Q: The target is a DinB-like domain-containing protein from Ktedonobacter.

Target sequence: MFDTTRKEYLLSLIQSEHARLEALLQPLSQQQMLQSGVAGSWSIKDILAHLTWWEQAMISEIVHGIELDPGLQGEPWSTERANALTVEAKRSTPLAAILSEFTNSYSQIVNMLESLEEKDLASAELFEHLANNTGRHYAEHRQMIESWLSL

Starting minibinder: MREFTEKEKRYIRFYARLIIYALAGIPLNPDAAFFRRLNDLAERVADAAADGDPERVEAIVAEIESDESIPPENRASMARHLRALAEEVGQ

Here is the predicted structure of the unmutated complex.
């Protein structure tokens, strides 16, 4: 008899969403990936840098004990500023490097999730934080890219 | 001299830390020494900004501008955003 653990849920979610996102991106040209306007003013390149940043922030919080979210969640203007900075940090980084960083960051998140114990995931707050900053975050931006491609 | 509410201090600290972590160009697979350095910068600048002390923020900006472990364009972006924050908190 198997119960789906929180760890198994998080891993299954990010792995399936990563595969779906990669499949969506595979046929795109460099020009398509650099075109602005996919999410607000952002390109697909910007979205990938943004996803990578939040994954690295999550790793920093869990592995290195860095407090990046002081409880201002739900204040739209502060979230907007945070997201803008994540894209600005990588604006001059070449697309090839962004793609490599995205793939490498995904691997790091999977490794981190695999190292967590179920007792660490007993906190609903931590579980939701992980889900929202990993697999659900991939799904959100995958859907934005899909919508943009259907125009 | 400006005094902030506790909610304002929490936002100021969050934004100051975010400037450090978002703009420093965190490498993939960073080592513990790199994170200790970023944590030290982040906490000190967050404290300075939340205290409404633009001179302390500027001192930390000078440290960042001389930190060769941070790429030059990243140093410039961090300095620009931190100086804007210093102006905001110092009025």
């Amino acid at each position: 008899m198997f119960d789906t653990t929180r760890k198994e849920y998080l891993l299954s979610l990010i792995q399936s969403e990563h595969a779906r996102l990669e499949a969506l991106l595979q046929p795109l040209s460099q020009q398509q990936m650099l075109q602005s306007g996919v999410a607000g003013s952002w390109s697909i390149k910007d979205i990938l840098a943004h996803l990578t940043w939040w994954e690295q922030a999550m790793i920093s919080e869990i592995v290195h004990g860095i407090e990046l979210d002081p409880g201002l969640q739900g204040e739209p203007w502060s979230t907007e500023r945070a997201n803008a900075l994540t894209v600005e940090a990588k604006r001059s980084t070449p697309l090839a490097a962004i793609l490599s960083e995205f793939t490498n960051s995904y691997s790091q998140i999977v490794n981190m999730l695999e190292s967590l114990e179920e007792k660490d995931l007993a906190s609903a707050e931590l579980f939701e934080h992980l889900a929202n900053n990993t697999g659900r975050h991939y799904a959100e931006h995958r859907q934005m890219i899909e919508s943009w491609l259907s125009l | 001299m400006r005094e902030f509410t506790e909610k304002e201090k929490r936002y100021i600290r969050f934004y100051a830390r975010l400037i450090i972590y978002a703009l420093a160009g965190i490498p993939l697979n960073p080592d513990a020494a790199f994170f200790r350095r970023l944590n030290d910068l982040a906490e000190r600048v967050a404290d300075a900004a939340a205290d409404g002390d633009p001179e302390r923020v500027e001192a930390i900006v000078a440290e960042i501008e001389s930190d060769e472990s941070i790429p030059p364009e990243n140093r410039a972006s961090m300095a620009r955003h931190l100086r804007a924050l210093a102006e905001e908190v110092g009025q």

All structures, and all verdicts on whether a substitution helps binding, are computed rather than measured.

What does L23I/L28Y/H81F do to the binder in the first round?

A: It is expected to reduce affinity and is set aside. Originally, binder L23 touches target L85 and A89, L28 lies against target Q56, N104 and S105, and H81 hydrogen-bonds to target E88. The variant cannot be placed reliably, and no single substitution can be blamed.

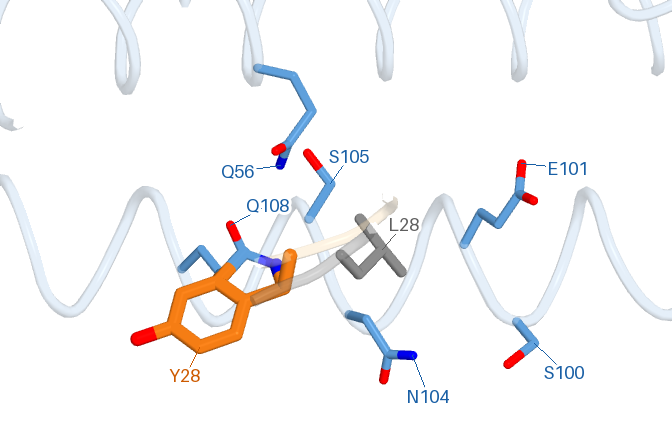
L28Y is shown near target Q56, N104 and S105, with the old side chain gray, the new one orange and target residues blue. Here and below, any dashes link polar atoms that lie close in one sampled model; a bond that most other predictions lack is treated as absent in the text.

Q: What about F14Y/A22S/F35K?

A: Predicted affinity is lower, so the starting design stays. All three add polarity at packing positions: F14 against target D69, L72 and A82, A22 against W53 and L85, and F35 against S60, H64 and I66. Their new contacts are uncertain.

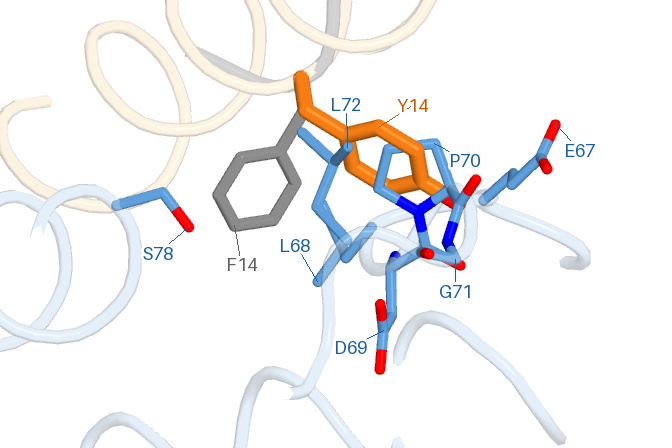
F14Y is overlaid on the earlier pose, near target D69 and L72.

Q: And R80E, in helix 4?

A: It is predicted to be neutral and is not kept. The salt bridge to target E88 disappears with nothing steady replacing it, which suggests that this pairing contributes little.

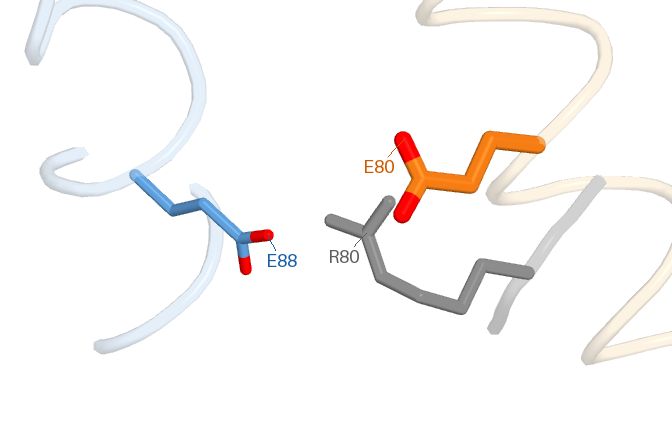
R80E is shown with target E88.

Q: How does F35Y fare in helix 2?

A: It underperforms in silico and is dropped. Tyrosine adds only a hydroxyl to the ring that meets target S60, H64 and I66. That group may be poorly accommodated, but there is no dependable pose to confirm it.

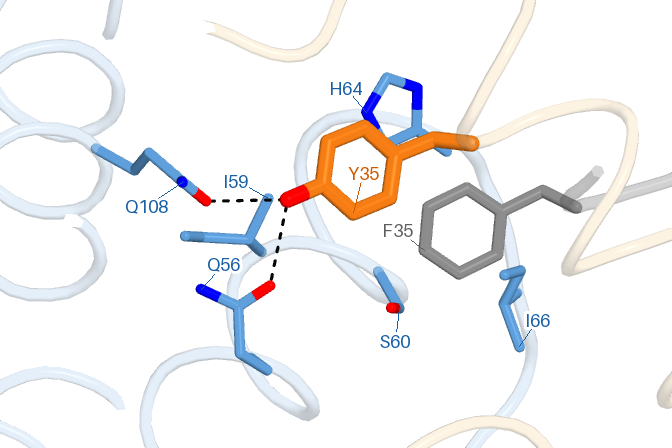
F35Y appears beside target S60, H64 and I66.

Q: What happens with P30L, in the loop after helix 1?

A: It is predicted to be beneficial and enters the working design. Proline only grazes target Q56, and leucine makes no lasting contact, so the contacts do not explain the gain.

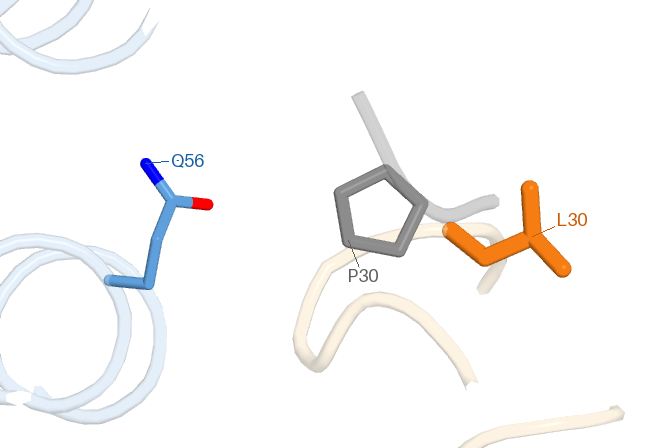
P30L is shown near target Q56.

Q: And A22I, in helix 1?

A: This is expected to enhance affinity greatly and is carried forward. In the working design alanine touches only target W53, whereas isoleucine also reaches A82, L85 and T86. The larger, branched side chain probably fills a mostly nonpolar hollow. Binder Y15 and N29 also gain hydrogen bonds, to target R81 and the Q56 backbone respectively, although binder K7 loses its salt bridge to target E75.

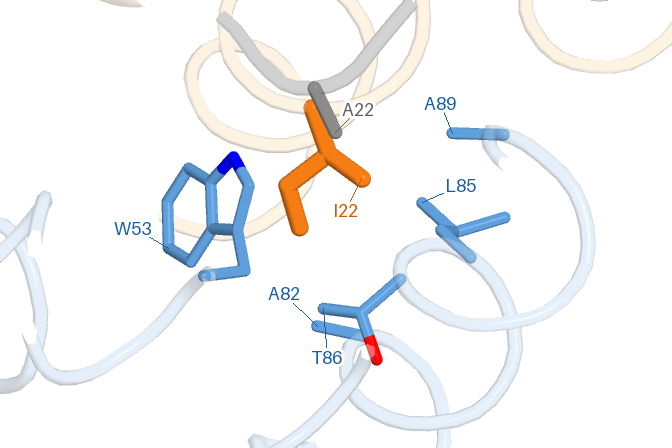
A22I sits among target W53, A82, L85 and T86.

Q: What does F35Q do?

A: The calculation disfavors it, so F35 remains. Phenylalanine rests on target H64 and I66, while glutamine keeps only I66. A new hydrogen bond from binder N29 to target H64 apparently cannot make up for the ring's packing.

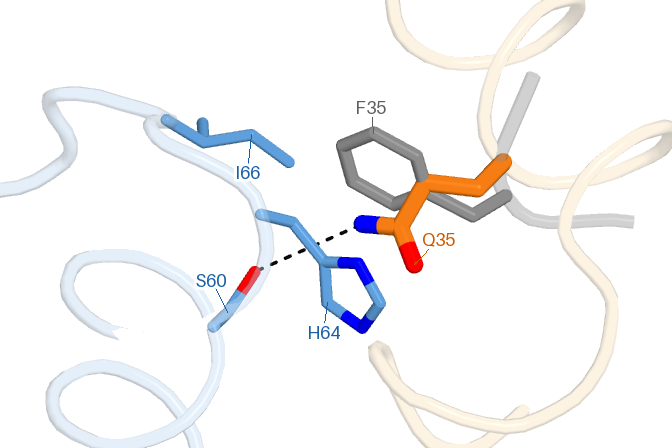
F35Q is shown with target S60, H64 and I66.

Q: How about Y21F?

A: Predicted affinity is about the same, and Y21 stays. Either ring lies against target W53 and L68, so the hydroxyl seems dispensable.

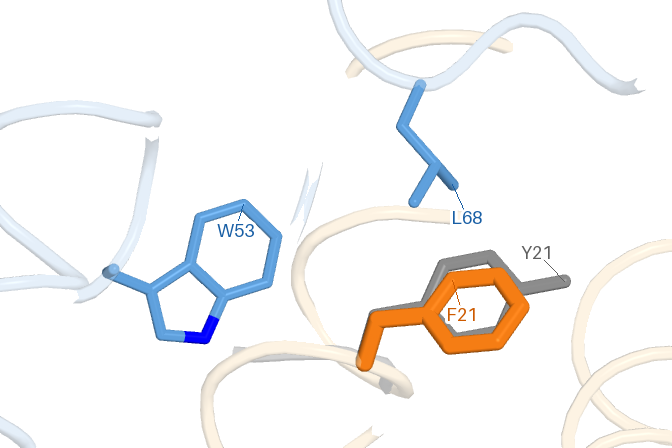
Y21F appears beside target W53 and L68.

Q: What comes of Y11Q/F14K/I22A?

A: Predicted affinity is much lower, and none is kept. Binder Q11 loses tyrosine's contact with target W77 and its hydrogen bond to the Q73 backbone. K14 gains a salt bridge to target E67 but gives up L68, D69, L72 and T79, and A22 no longer reaches target A82. Undoing A22I probably contributes, though the shares cannot be separated.

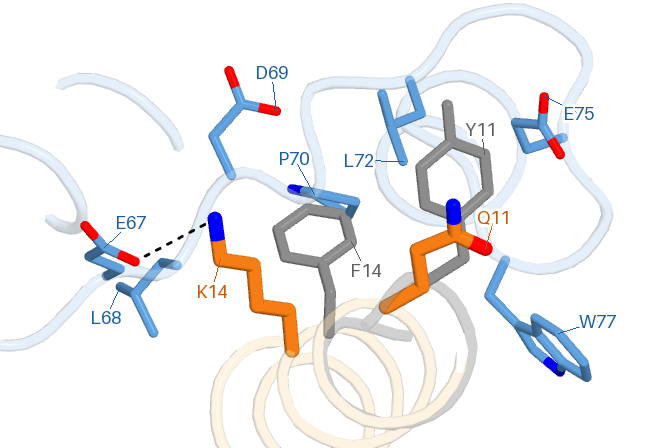
F14K and Y11Q are shown with target E67, L72 and W77.

Q: And E8P, early in helix 1?

A: It performs about equally in silico and is not adopted. Glutamate merely brushes target W77 and proline has no stable contact, so there seems little to lose.

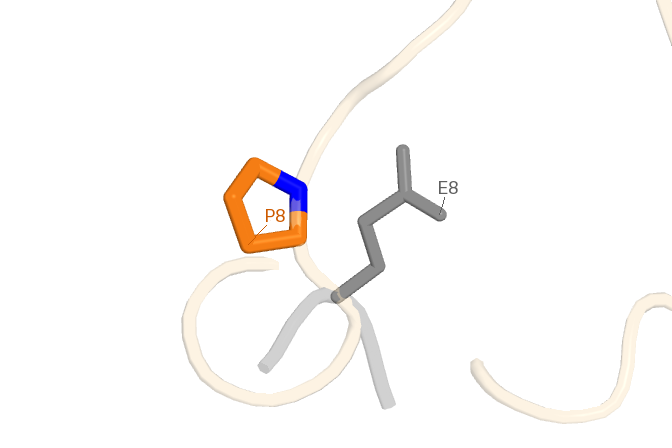
E8P is shown with no target residue close enough to draw.

Q: What about Y21Q/G25P/F35Q?

A: The set is predicted to be strongly deleterious and is discarded. Binder Q21 loses the ring's contacts with target W53 and L68, and Q35 touches only target H64. G25 skims target K90, while P25 has no steady partner. The binder shifts, plausibly because two aromatic supports go at once.

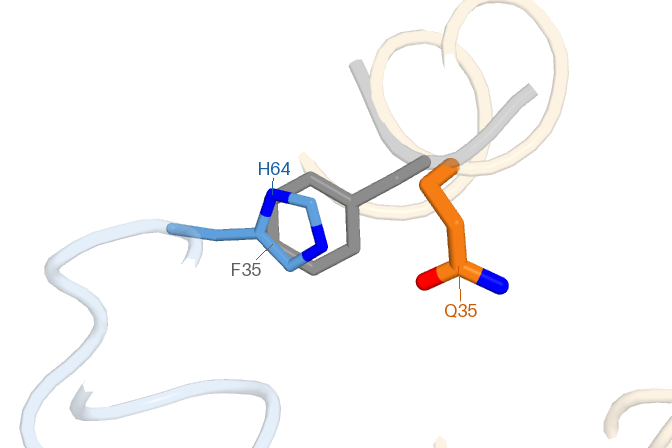
F35Q is shown near target H64, with the old binder overlaid on the new pose.

Q: How does F14H/I22R/H81R compare?

A: It underperforms by a wide margin in silico and is left behind. Binder H14 hydrogen-bonds to target S78, while binder R22 and R81 form salt bridges with target D69 and E88 respectively. However, the pose moves, and binder I12 and Y15 leave target W77. The new polar bonds may not repay the cost of placing a charge against target W53 and L85, though this round does not isolate I22R.

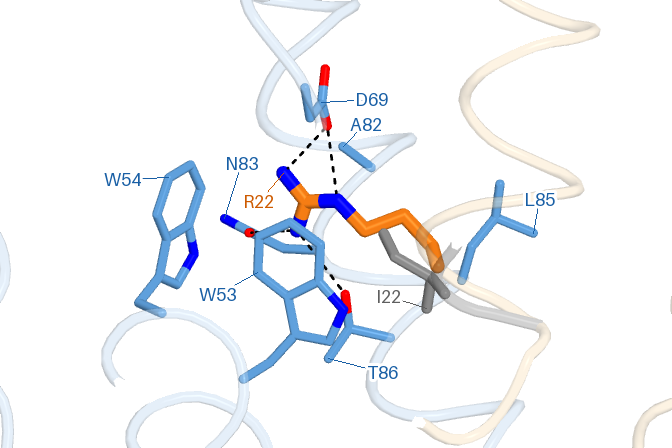
I22R sits among target W53, D69, N83, L85 and T86.

Q: And H81Y alone?

A: It is expected to reduce affinity, so histidine stays. Tyrosine still touches target L85 and E88 but lacks histidine's hydrogen bond to that glutamate, and binder I22 loses target A82. The smaller ring may suit the bond's geometry better.

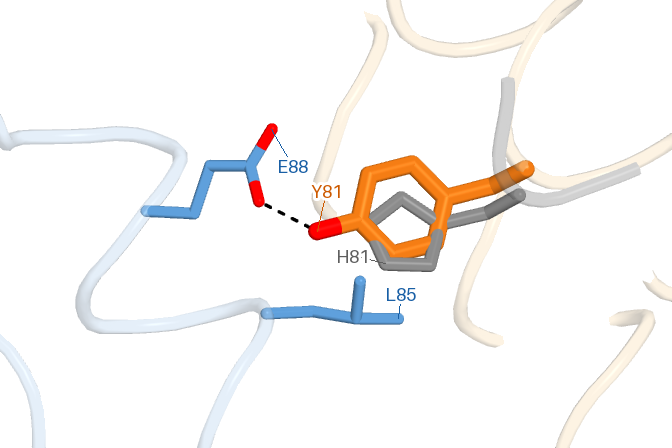
H81Y appears beside target L85 and E88.

Q: What does I12L/Y15T/A32Y do?

A: The calculation favors it, and all three join the working design. Binder Y32 meets target H64, where alanine had no steady contact. Meanwhile, L12 lets go of target W77, and T15 only grazes target W77 and R81, giving up tyrosine's broad packing and hydrogen bond. Binder F14 now reaches target W77 and S78, and R10 bonds to the target G71 backbone. These gains may outweigh the losses, but no one substitution can take the credit.

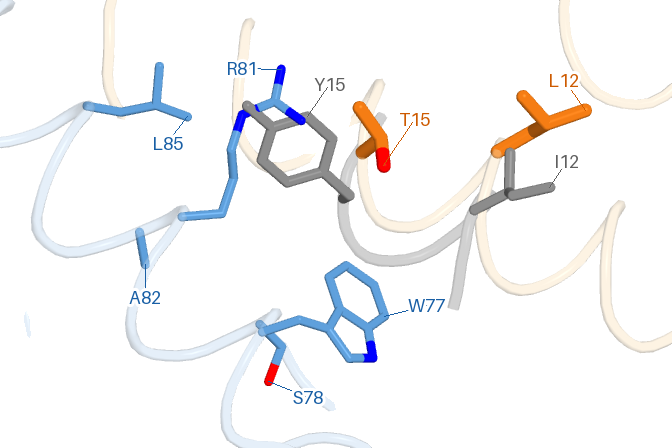
Y15T and I12L are shown with target W77, R81 and L85.

Q: How about N74F, in helix 4?

A: Predicted affinity is far lower, so N74 is retained. Its amide hydrogen-bonds to the backbone of target A89, which a phenyl ring cannot do, and F74 finds no stable contact instead. Binder F14 and Y21 also lose target W77 and W53 respectively, so that bond may help seat the whole binder.

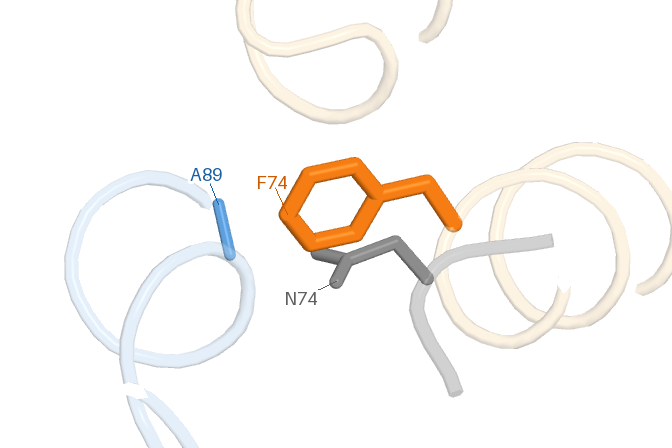
N74F is shown near target A89.

Q: And F35R?

A: It is strongly disfavored by the calculation and is not kept. Arginine touches target H64 and I66 just as phenylalanine does, but binder R10, Y21 and P27 lose contacts elsewhere. A flexible, charged side chain seems a poor substitute for a nonpolar ring on this patch.

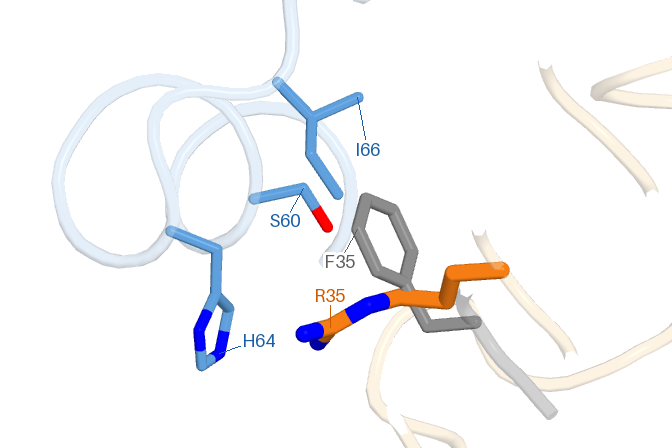
F35R appears beside target S60, H64 and I66.

Q: What happens with F14M/I22T/P27Q?

A: It is expected to reduce affinity sharply, leaving the working design unchanged. Binder M14 keeps target L72 and gains E67 but loses D69, W77 and S78. T22 hydrogen-bonds to target W53 but loses A82 and T86, and Q27 hardly reaches target Q56 and E101, where proline rested. Thinner packing across these positions is a plausible cause.

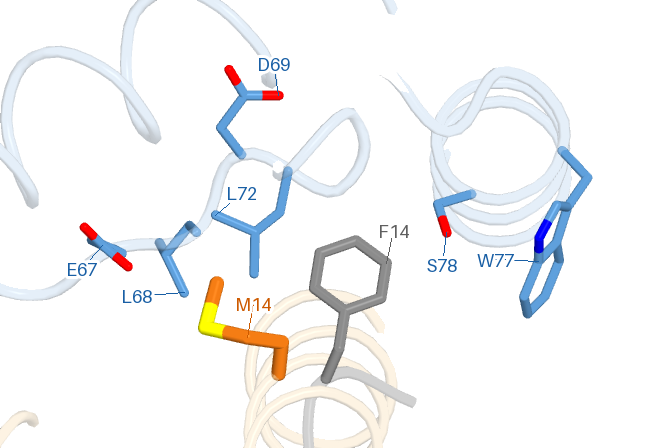
F14M is shown with target E67, D69, L72, W77 and S78.

Q: Which design comes out best overall?

A: The one carrying I12L/Y15T/A22I/P30L/A32Y, which far outperforms the start in silico and has a confidently predicted interface.

Final sequence: MREFTEKEKRYLRFTARLIIYILAGIPLNLDYAFFRRLNDLAERVADAAADGDPERVEAIVAEIESDESIPPENRASMARHLRALAEEVGQ

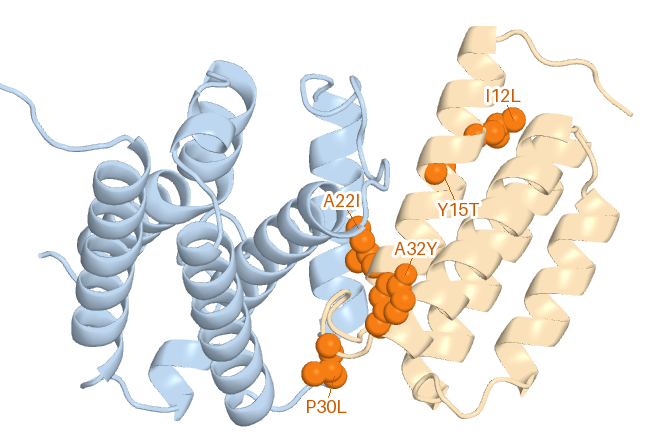
The final complex shows the target in pale blue, the binder in pale orange and the substituted side chains as orange spheres.

Q: What does this target want from a binder?

A: The predictions most clearly favor a branched, nonpolar isoleucine at binder position 22, against target W53, A82, L85 and T86. Around it they favor aromatic rings: phenylalanine at 35 on target H64 and I66, tyrosine or phenylalanine at 21 on target W53 and L68, and probably F14 on target L72 and W77, though F14 changes only in combinations. They also favor L30, for unclear reasons, and L12, T15 and Y32 as a group.

In helix 4, the preference is for compact hydrogen-bonding side chains: binder N74 for the target A89 backbone and binder H81 for target E88. The salt bridge from binder R80 appears optional.

The predictions argue against tyrosine, glutamine or arginine at 35, phenylalanine at 74 and tyrosine at 81. Alanine at 22 is disfavored too, as is every tested combination that puts a polar or charged residue there, even when new hydrogen bonds or salt bridges form.